The binder covers two adjoining surfaces of its target, an HTH cro/C1-type domain-containing protein from Bacillota. One is a long N-terminal loop that offers hydrophobic side chains and exposed backbone, and the other is a largely helical patch bordered by basic residues.

Target sequence: MSTHPFRIIKPEAGGVGLKTRKLELGTKNLVGARVTQARLARGMKQIELLAQLQLSGVDLSVPALSLLEGQKRPVTDKELCALADALHVSVDWLLGR

Starting minibinder, 92 residues: PSEEYYKKELKENKEEVEDWSDEQLLKAFDQVEDYAFEATGNKELIEFMKFFLNKLKVAAKRQTDKIDKIIFEERIDVLAAMIKELEKLQNQ

Co-folded model of the target and the binder:
């Protein structure tokens, strides 16, 4: 991969989006925004969610969960199930169905 | 891109960010995360990430809302972890 410029662009103040997550969600998964919503509704930090996932045999790094919540990383079926269990929501709810 | 190009980007990014509000810093995190995820570990990007991390830490101290504090703190954790990962790549 060639190196890319890293020019940063000033975001507009205010604006529409999930109150807990970014304006620019990626397209690599369907669930990240809802993961953020459910996690923060429970008052959970990402590190606390990671600890719950580890109990289910799912091991994600802090950056990996951040990318997942931003929909910038694919989610596996095992990760999806563990997320639903840890957040006490259904898989269908995470998928927006 | 050359080292001079990255040094120019570093300088301009720092100047641009200096007057941003806490909300703008929080929203801009997505851009920094994207660059960090796609980067091959150049030192100018790492230096900017450390600068931005410090801006986030200062902003986190200003937050009074519990959820806002959590959001800033988790972004700090993510960026710190990405910096460490990129520094390892540089030292190979």

None of these binders has been made or assayed, so all structures and outcomes are computed predictions.

In the starting model, binder helices 1 to 3 gather around the target loop, while helices 2 and 4 meet the helical patch. Each mutant is built on the best design so far, initially the starting design. Residues belong to the binder unless identified as the target's.

## Mutant 1: position 38

With threonine in place of Glu38, predicted binding falls relative to the starting design. Neither side chain makes a lasting target contact from this helix 2 position, so direct contacts do not explain the loss. Threonine's lower preference for helices may contribute. Glu38 is kept.

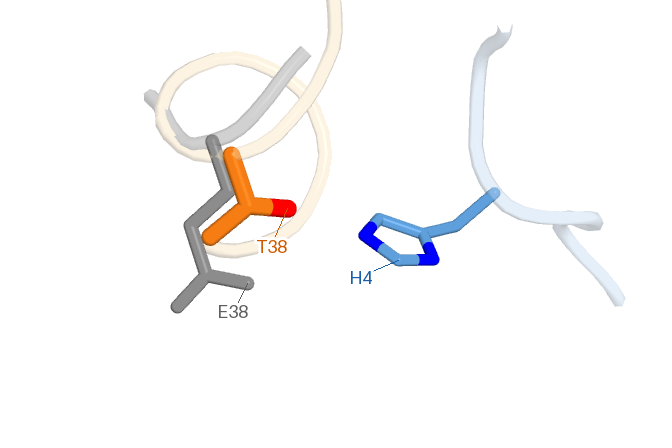
Threonine (orange) in place of Glu38 (gray), with target His4 in blue. In every panel, a dashed line is a polar contact in that particular model; the discussion ignores those that don't recur across predictions.

## Mutant 2: position 45

With aspartate in place of Leu45, the binder likely ranks below the starting design. On helix 3, leucine rests against target Phe6, whereas aspartate hardly reaches it. Tyr6 and Glu9 also lose their packing against that ring. A short, charged side chain probably suits this hydrophobic cluster poorly, and Leu45 stays.

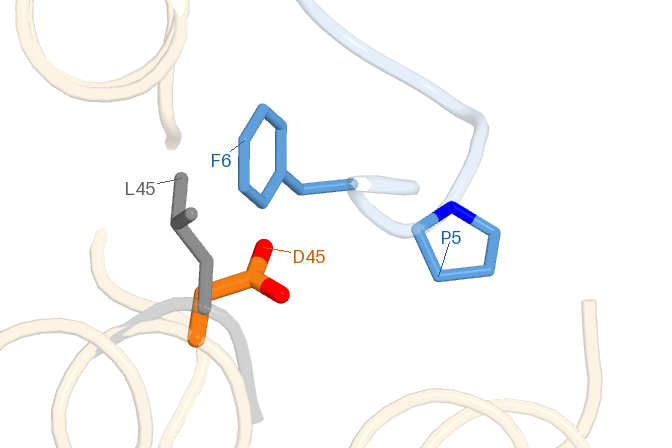
Aspartate in place of Leu45, with target Pro5 and Phe6.

## Mutant 3: positions 34 and 67

Proline in place of Asp34, together with threonine in place of Ile67, lowers predicted binding. Asp34 forms a salt bridge with target Lys72, and Ile67 on helix 4 grazes target Leu40. The mutant cannot be placed reliably on the target, so its contacts are unknown. Proline removes the charge and could distort helix 2, but the two effects are not separated. Both mutations are dropped.

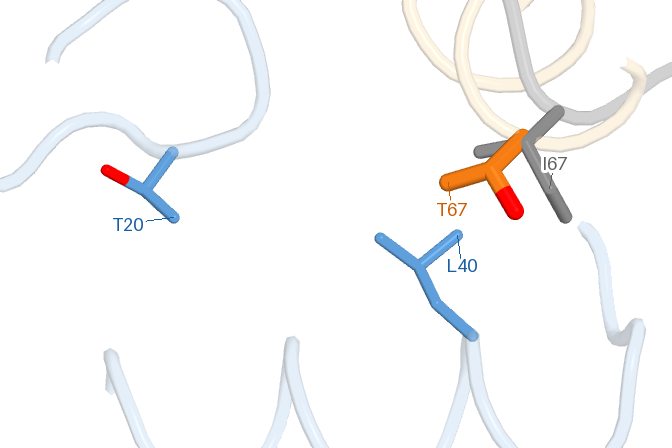
Threonine in place of Ile67, with target Thr20 and Leu40.

## Mutant 4: position 5

For leucine in place of Tyr5, the computed result is parity with the starting design. Both side chains lie against target Pro5 from helix 1, suggesting that this contact does not need an aromatic ring. Elsewhere, Glu9 gains contacts with the target loop, while Asp30 and Glu33 lose salt bridges to target Arg21. The mutation is not adopted.

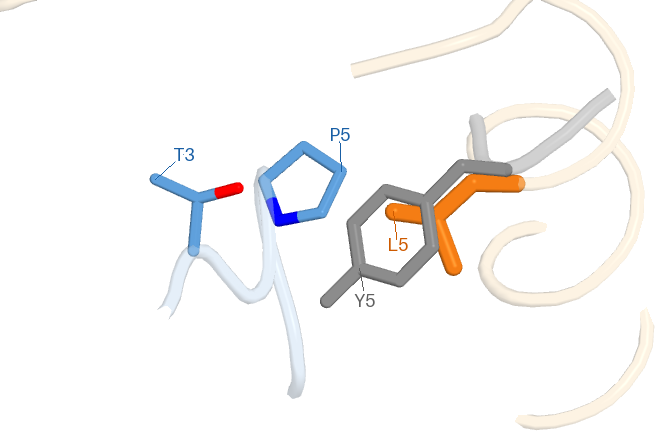
Leucine in place of Tyr5, with target Thr3 and Pro5.

## Mutant 5: positions 12 and 29

With leucine in place of Glu12 and tyrosine in place of Phe29, the binder is expected to rank below the starting design. Glu12 on helix 1 pairs with target Arg7, while Phe29 on helix 2 only brushes target Ser66. No dependable bound arrangement emerges for the mutant. Either the missing charge or the added hydroxyl could be responsible, and neither mutation is kept.

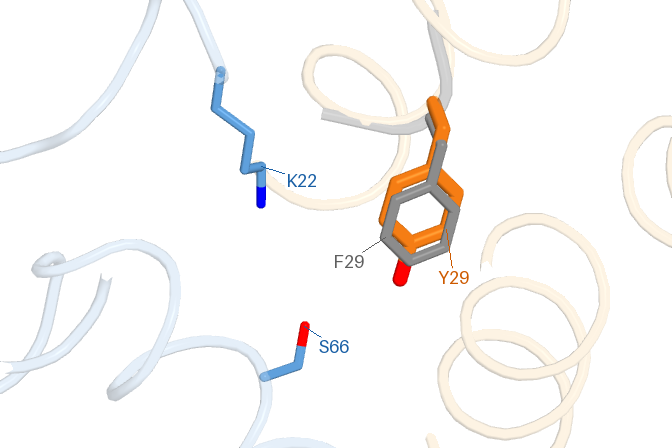
Tyrosine in place of Phe29, with target Lys22 and Ser66.

## Mutant 6: positions 45 and 78

With aspartate in place of Leu45 and isoleucine in place of Val78, modelled binding falls. On helix 4, isoleucine touches target Val62 and Ser66, as valine does. Aspartate again gives up most of the contact with target Phe6 and, being unfavorable alone, is the likelier cause. The starting design stands.

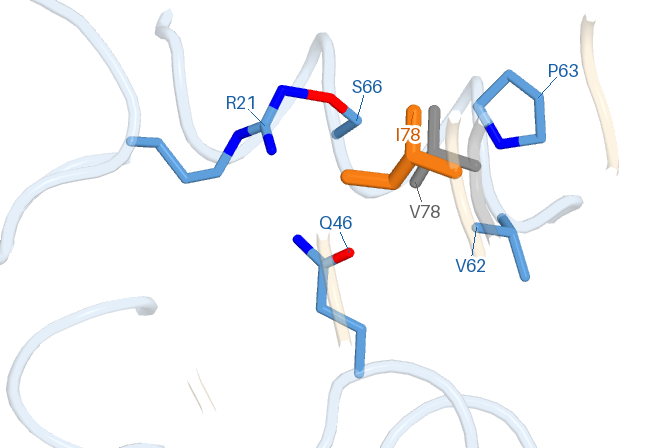
Isoleucine in place of Val78, with target Val62, Pro63 and Ser66.

## Mutant 7: position 31

For asparagine in place of Gln31, the prediction is a loss in binding. From helix 2, glutamine lies against target Ile8 and Ile9 and hydrogen bonds to the latter's backbone. Asparagine carries the same amide on a chain one carbon shorter and may not span that gap, although the mutant's placement is too uncertain to confirm this. Gln31 is retained.

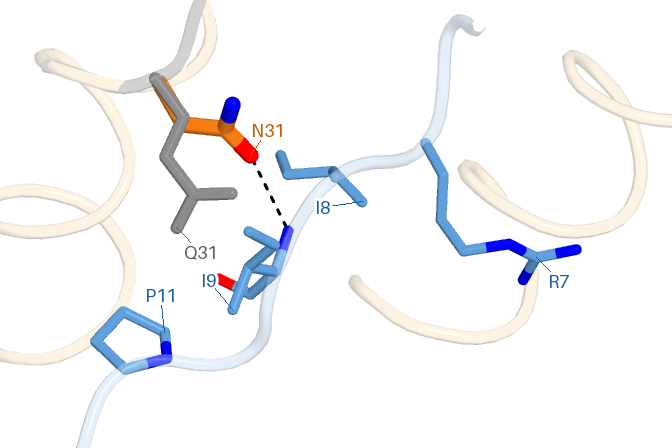
Asparagine in place of Gln31, with target Arg7, Ile8, Ile9 and Pro11.

## Mutant 8: position 74

With aspartate in place of Glu74, the binder is predicted to rank far above the starting design. On helix 4, glutamate forms a salt bridge with target Arg39 and touches target Gln46, but it also lies near the like charge of target Glu69.

Aspartate keeps both favorable contacts, adds a hydrogen bond to the backbone of target Gln46 and no longer crowds the target's acid. Ile67 also settles against target Leu40. The shorter side chain plausibly relieves repulsion while positioning its carboxylate better. This mutant becomes the best design so far.

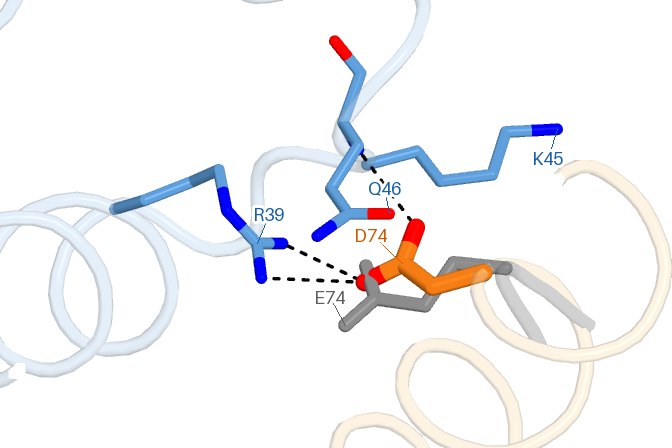
Aspartate in place of Glu74, with target Arg39, Lys45 and Gln46.

## Mutant 9: position 85

With lysine in place of Glu85, predicted binding stays level with the Asp74 design. Neither residue engages the target consistently from this part of helix 4, which probably explains why reversing the charge matters little. The mutation is not carried forward.

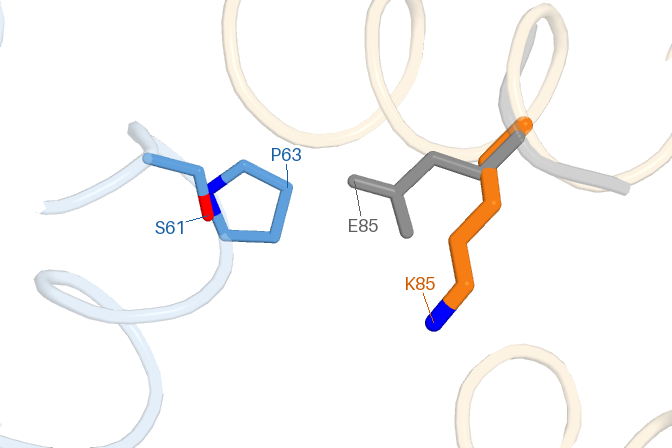
Lysine in place of Glu85, with target Ser61 and Pro63.

## Mutant 10: position 44

For lysine in place of Glu44, the computed result is parity with the best design so far. Glutamate on helix 3 leans on target Phe6, while lysine makes only a glancing contact. This contact appears less important than the one from neighboring Leu45. Glu44 stays.

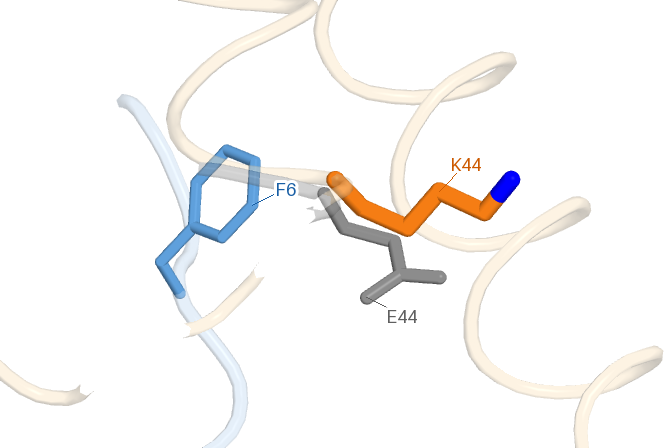
Lysine in place of Glu44, with target Phe6.

## Mutant 11: positions 5 and 78

With glutamate in place of Tyr5 and isoleucine in place of Val78, the binder is expected to rank above the best design so far. Tyrosine rests on target Pro5, whereas glutamate only skims target Ser2 and Pro5. Isoleucine keeps valine's contact with target Ser66 but loses that with target Val62. Elsewhere, Glu9 gains packing against target Arg7 and Phe37 against target Pro63, although Asp30 approaches the like charge of target Glu24.

The contacts at the mutated sites do not explain the gain, which may reflect a small shift across the interface. Neither mutation is examined alone, so neither can take the credit. Both join Asp74 in the new best design so far.

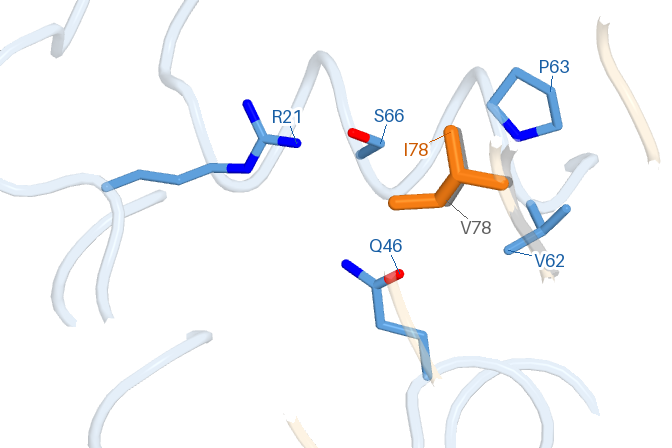
Isoleucine in place of Val78, with target Arg21, Gln46, Val62, Pro63 and Ser66.

## Mutant 12: positions 23 and 45

With tyrosine in place of Glu23 and tryptophan in place of Leu45, modelled binding falls. On helix 2, tyrosine keeps contact with target Gly14 and Leu18 and adds target Ala13, but lacks glutamate's hydrogen bond to the glycine backbone. Tryptophan still meets target Phe6, while Tyr6 loses its packing against target Pro5 and Phe6. Crowding by the larger ring or loss of the hydrogen bond could account for the result. Both mutations are discarded.

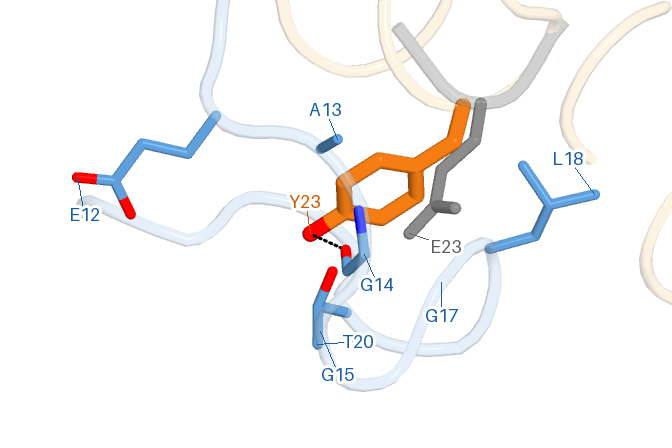
Tyrosine in place of Glu23, with target Ala13, Gly14 and Leu18.

## Mutant 13: position 20

For phenylalanine in place of Trp20, predicted binding is on a par with the best design so far. From the loop between helices 1 and 2, tryptophan covers target Ile8 through Pro11, and phenylalanine keeps all of these contacts except target Ile9. Helix 1 loses some packing as helix 2 gains contacts around target Lys22. A smaller aromatic ring seems sufficient, but Trp20 is retained.

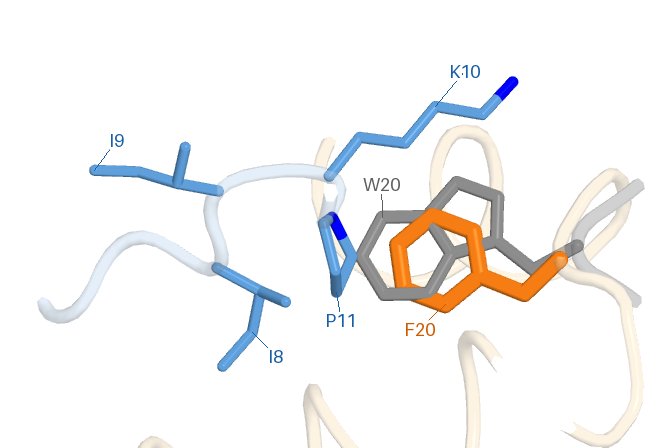
Phenylalanine in place of Trp20, with target Ile8, Ile9, Lys10 and Pro11.

## Mutant 14: positions 23 and 78

With serine in place of Glu23 and alanine in place of Ile78, the binder is expected to rank alongside the best design so far. Serine loses the hydrogen bond to target Gly14, and alanine scarcely reaches target Ser66. New contacts may compensate: Leu26 meets target Leu18, and Glu33 touches target Leu67 and pairs with target Lys72. Neither larger side chain appears essential, although both are kept.

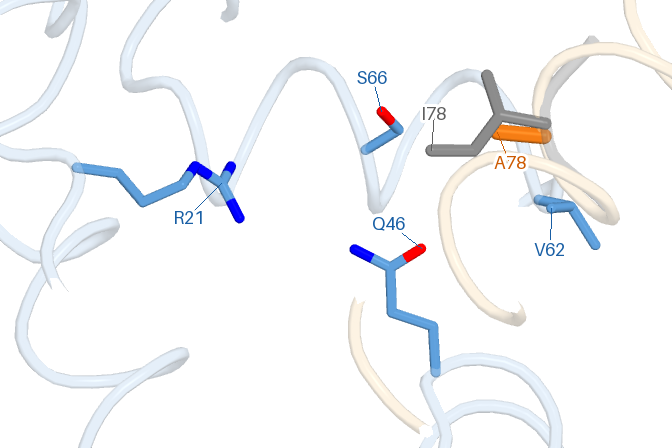
Alanine in place of Ile78, with target Arg21, Gln46, Val62 and Ser66.

## Mutant 15: positions 13 and 37

With serine in place of Asn13 and tryptophan in place of Phe37, computed binding falls. Asparagine on helix 1 hydrogen bonds to the backbone of target Phe6 and Ile8, whereas serine merely touches the former. The salt bridge from Glu12 to target Arg7 also disappears. Tryptophan on helix 2 preserves the contacts with target Pro63 and Leu67, so the lost backbone bonds are a plausible cause, though not an isolated one. Neither mutation is adopted.

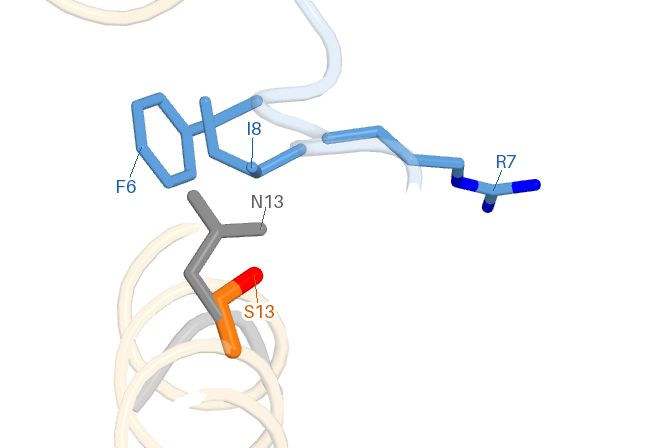
Serine in place of Asn13, with target Phe6, Arg7 and Ile8.

## Mutant 16: positions 24 and 26

For isoleucine in place of Gln24 and glutamate in place of Leu26, the prediction is parity with the best design so far. On helix 2, isoleucine gives up glutamine's hydrogen bond to the backbone of target Pro11 but still touches that residue and adds target Lys10 and Ala13. Position 26 shifts its contact from target Lys19 to target Leu18. Broader packing may offset the missing bond, and the pair is not carried forward.

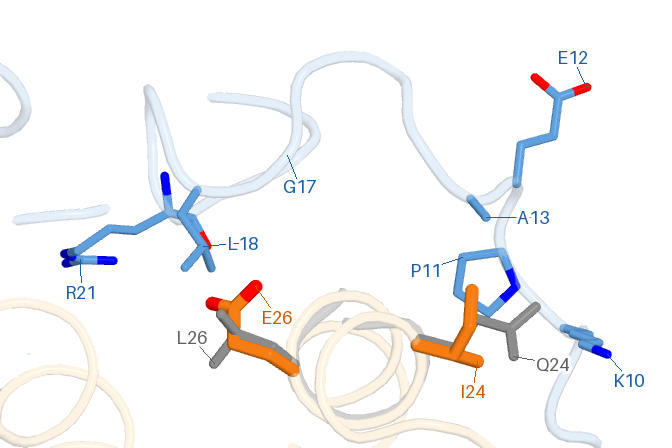
Isoleucine in place of Gln24 and glutamate in place of Leu26, with target Lys10, Pro11, Ala13 and Leu18.

## The best design and what the target favors

The best design overall is mutant 11, which carries Glu5, Asp74 and Ile78. It is predicted to bind far better than the starting design, and its interface is modelled with confidence.

Final sequence: PSEEEYKKELKENKEEVEDWSDEQLLKAFDQVEDYAFEATGNKELIEFMKFFLNKLKVAAKRQTDKIDKIIFEDRIDILAAMIKELEKLQNQ

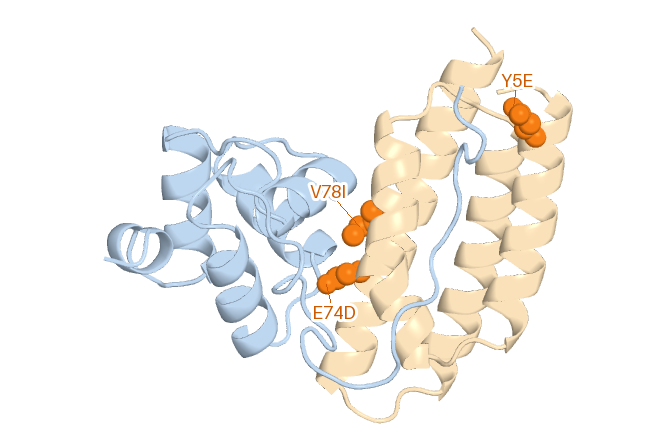
The final complex, with the target in pale blue, the binder in pale orange and the side chains that differ from the start as orange spheres.

Along the target loop, the predictions favor hydrophobic packing combined with hydrogen bonds to the backbone. Tyr6, Tyr35, Leu45 and Phe48 surround target Phe6, and either tryptophan or phenylalanine at position 20 covers the stretch around target Ile8 and Pro11. Asn13 and Gln31 supply amides long enough to reach the backbone, while Glu9 and Glu12 pair with target Arg7.

On the helical patch, the predictions favor well-placed acids. The clearest is the short aspartate at position 74, which reaches target Arg39 and Gln46 while avoiding target Glu69. Glu73 and Asp77 pair with target Lys45, and Asp34 with target Lys72, while nonpolar Phe37, Ala81 and Met82 cover target Pro63. Positions 5, 44 and 85 appear tolerant, as do 23, 24, 26 and 78 in certain pairings.

The predictions argue against aspartate at position 45, a shorter amide at 31 and threonine at 38. With less certainty, because each comes with a second mutation, they also disfavor proline at 34, tryptophan at 45, serine at 13 and loss of the acid at 12.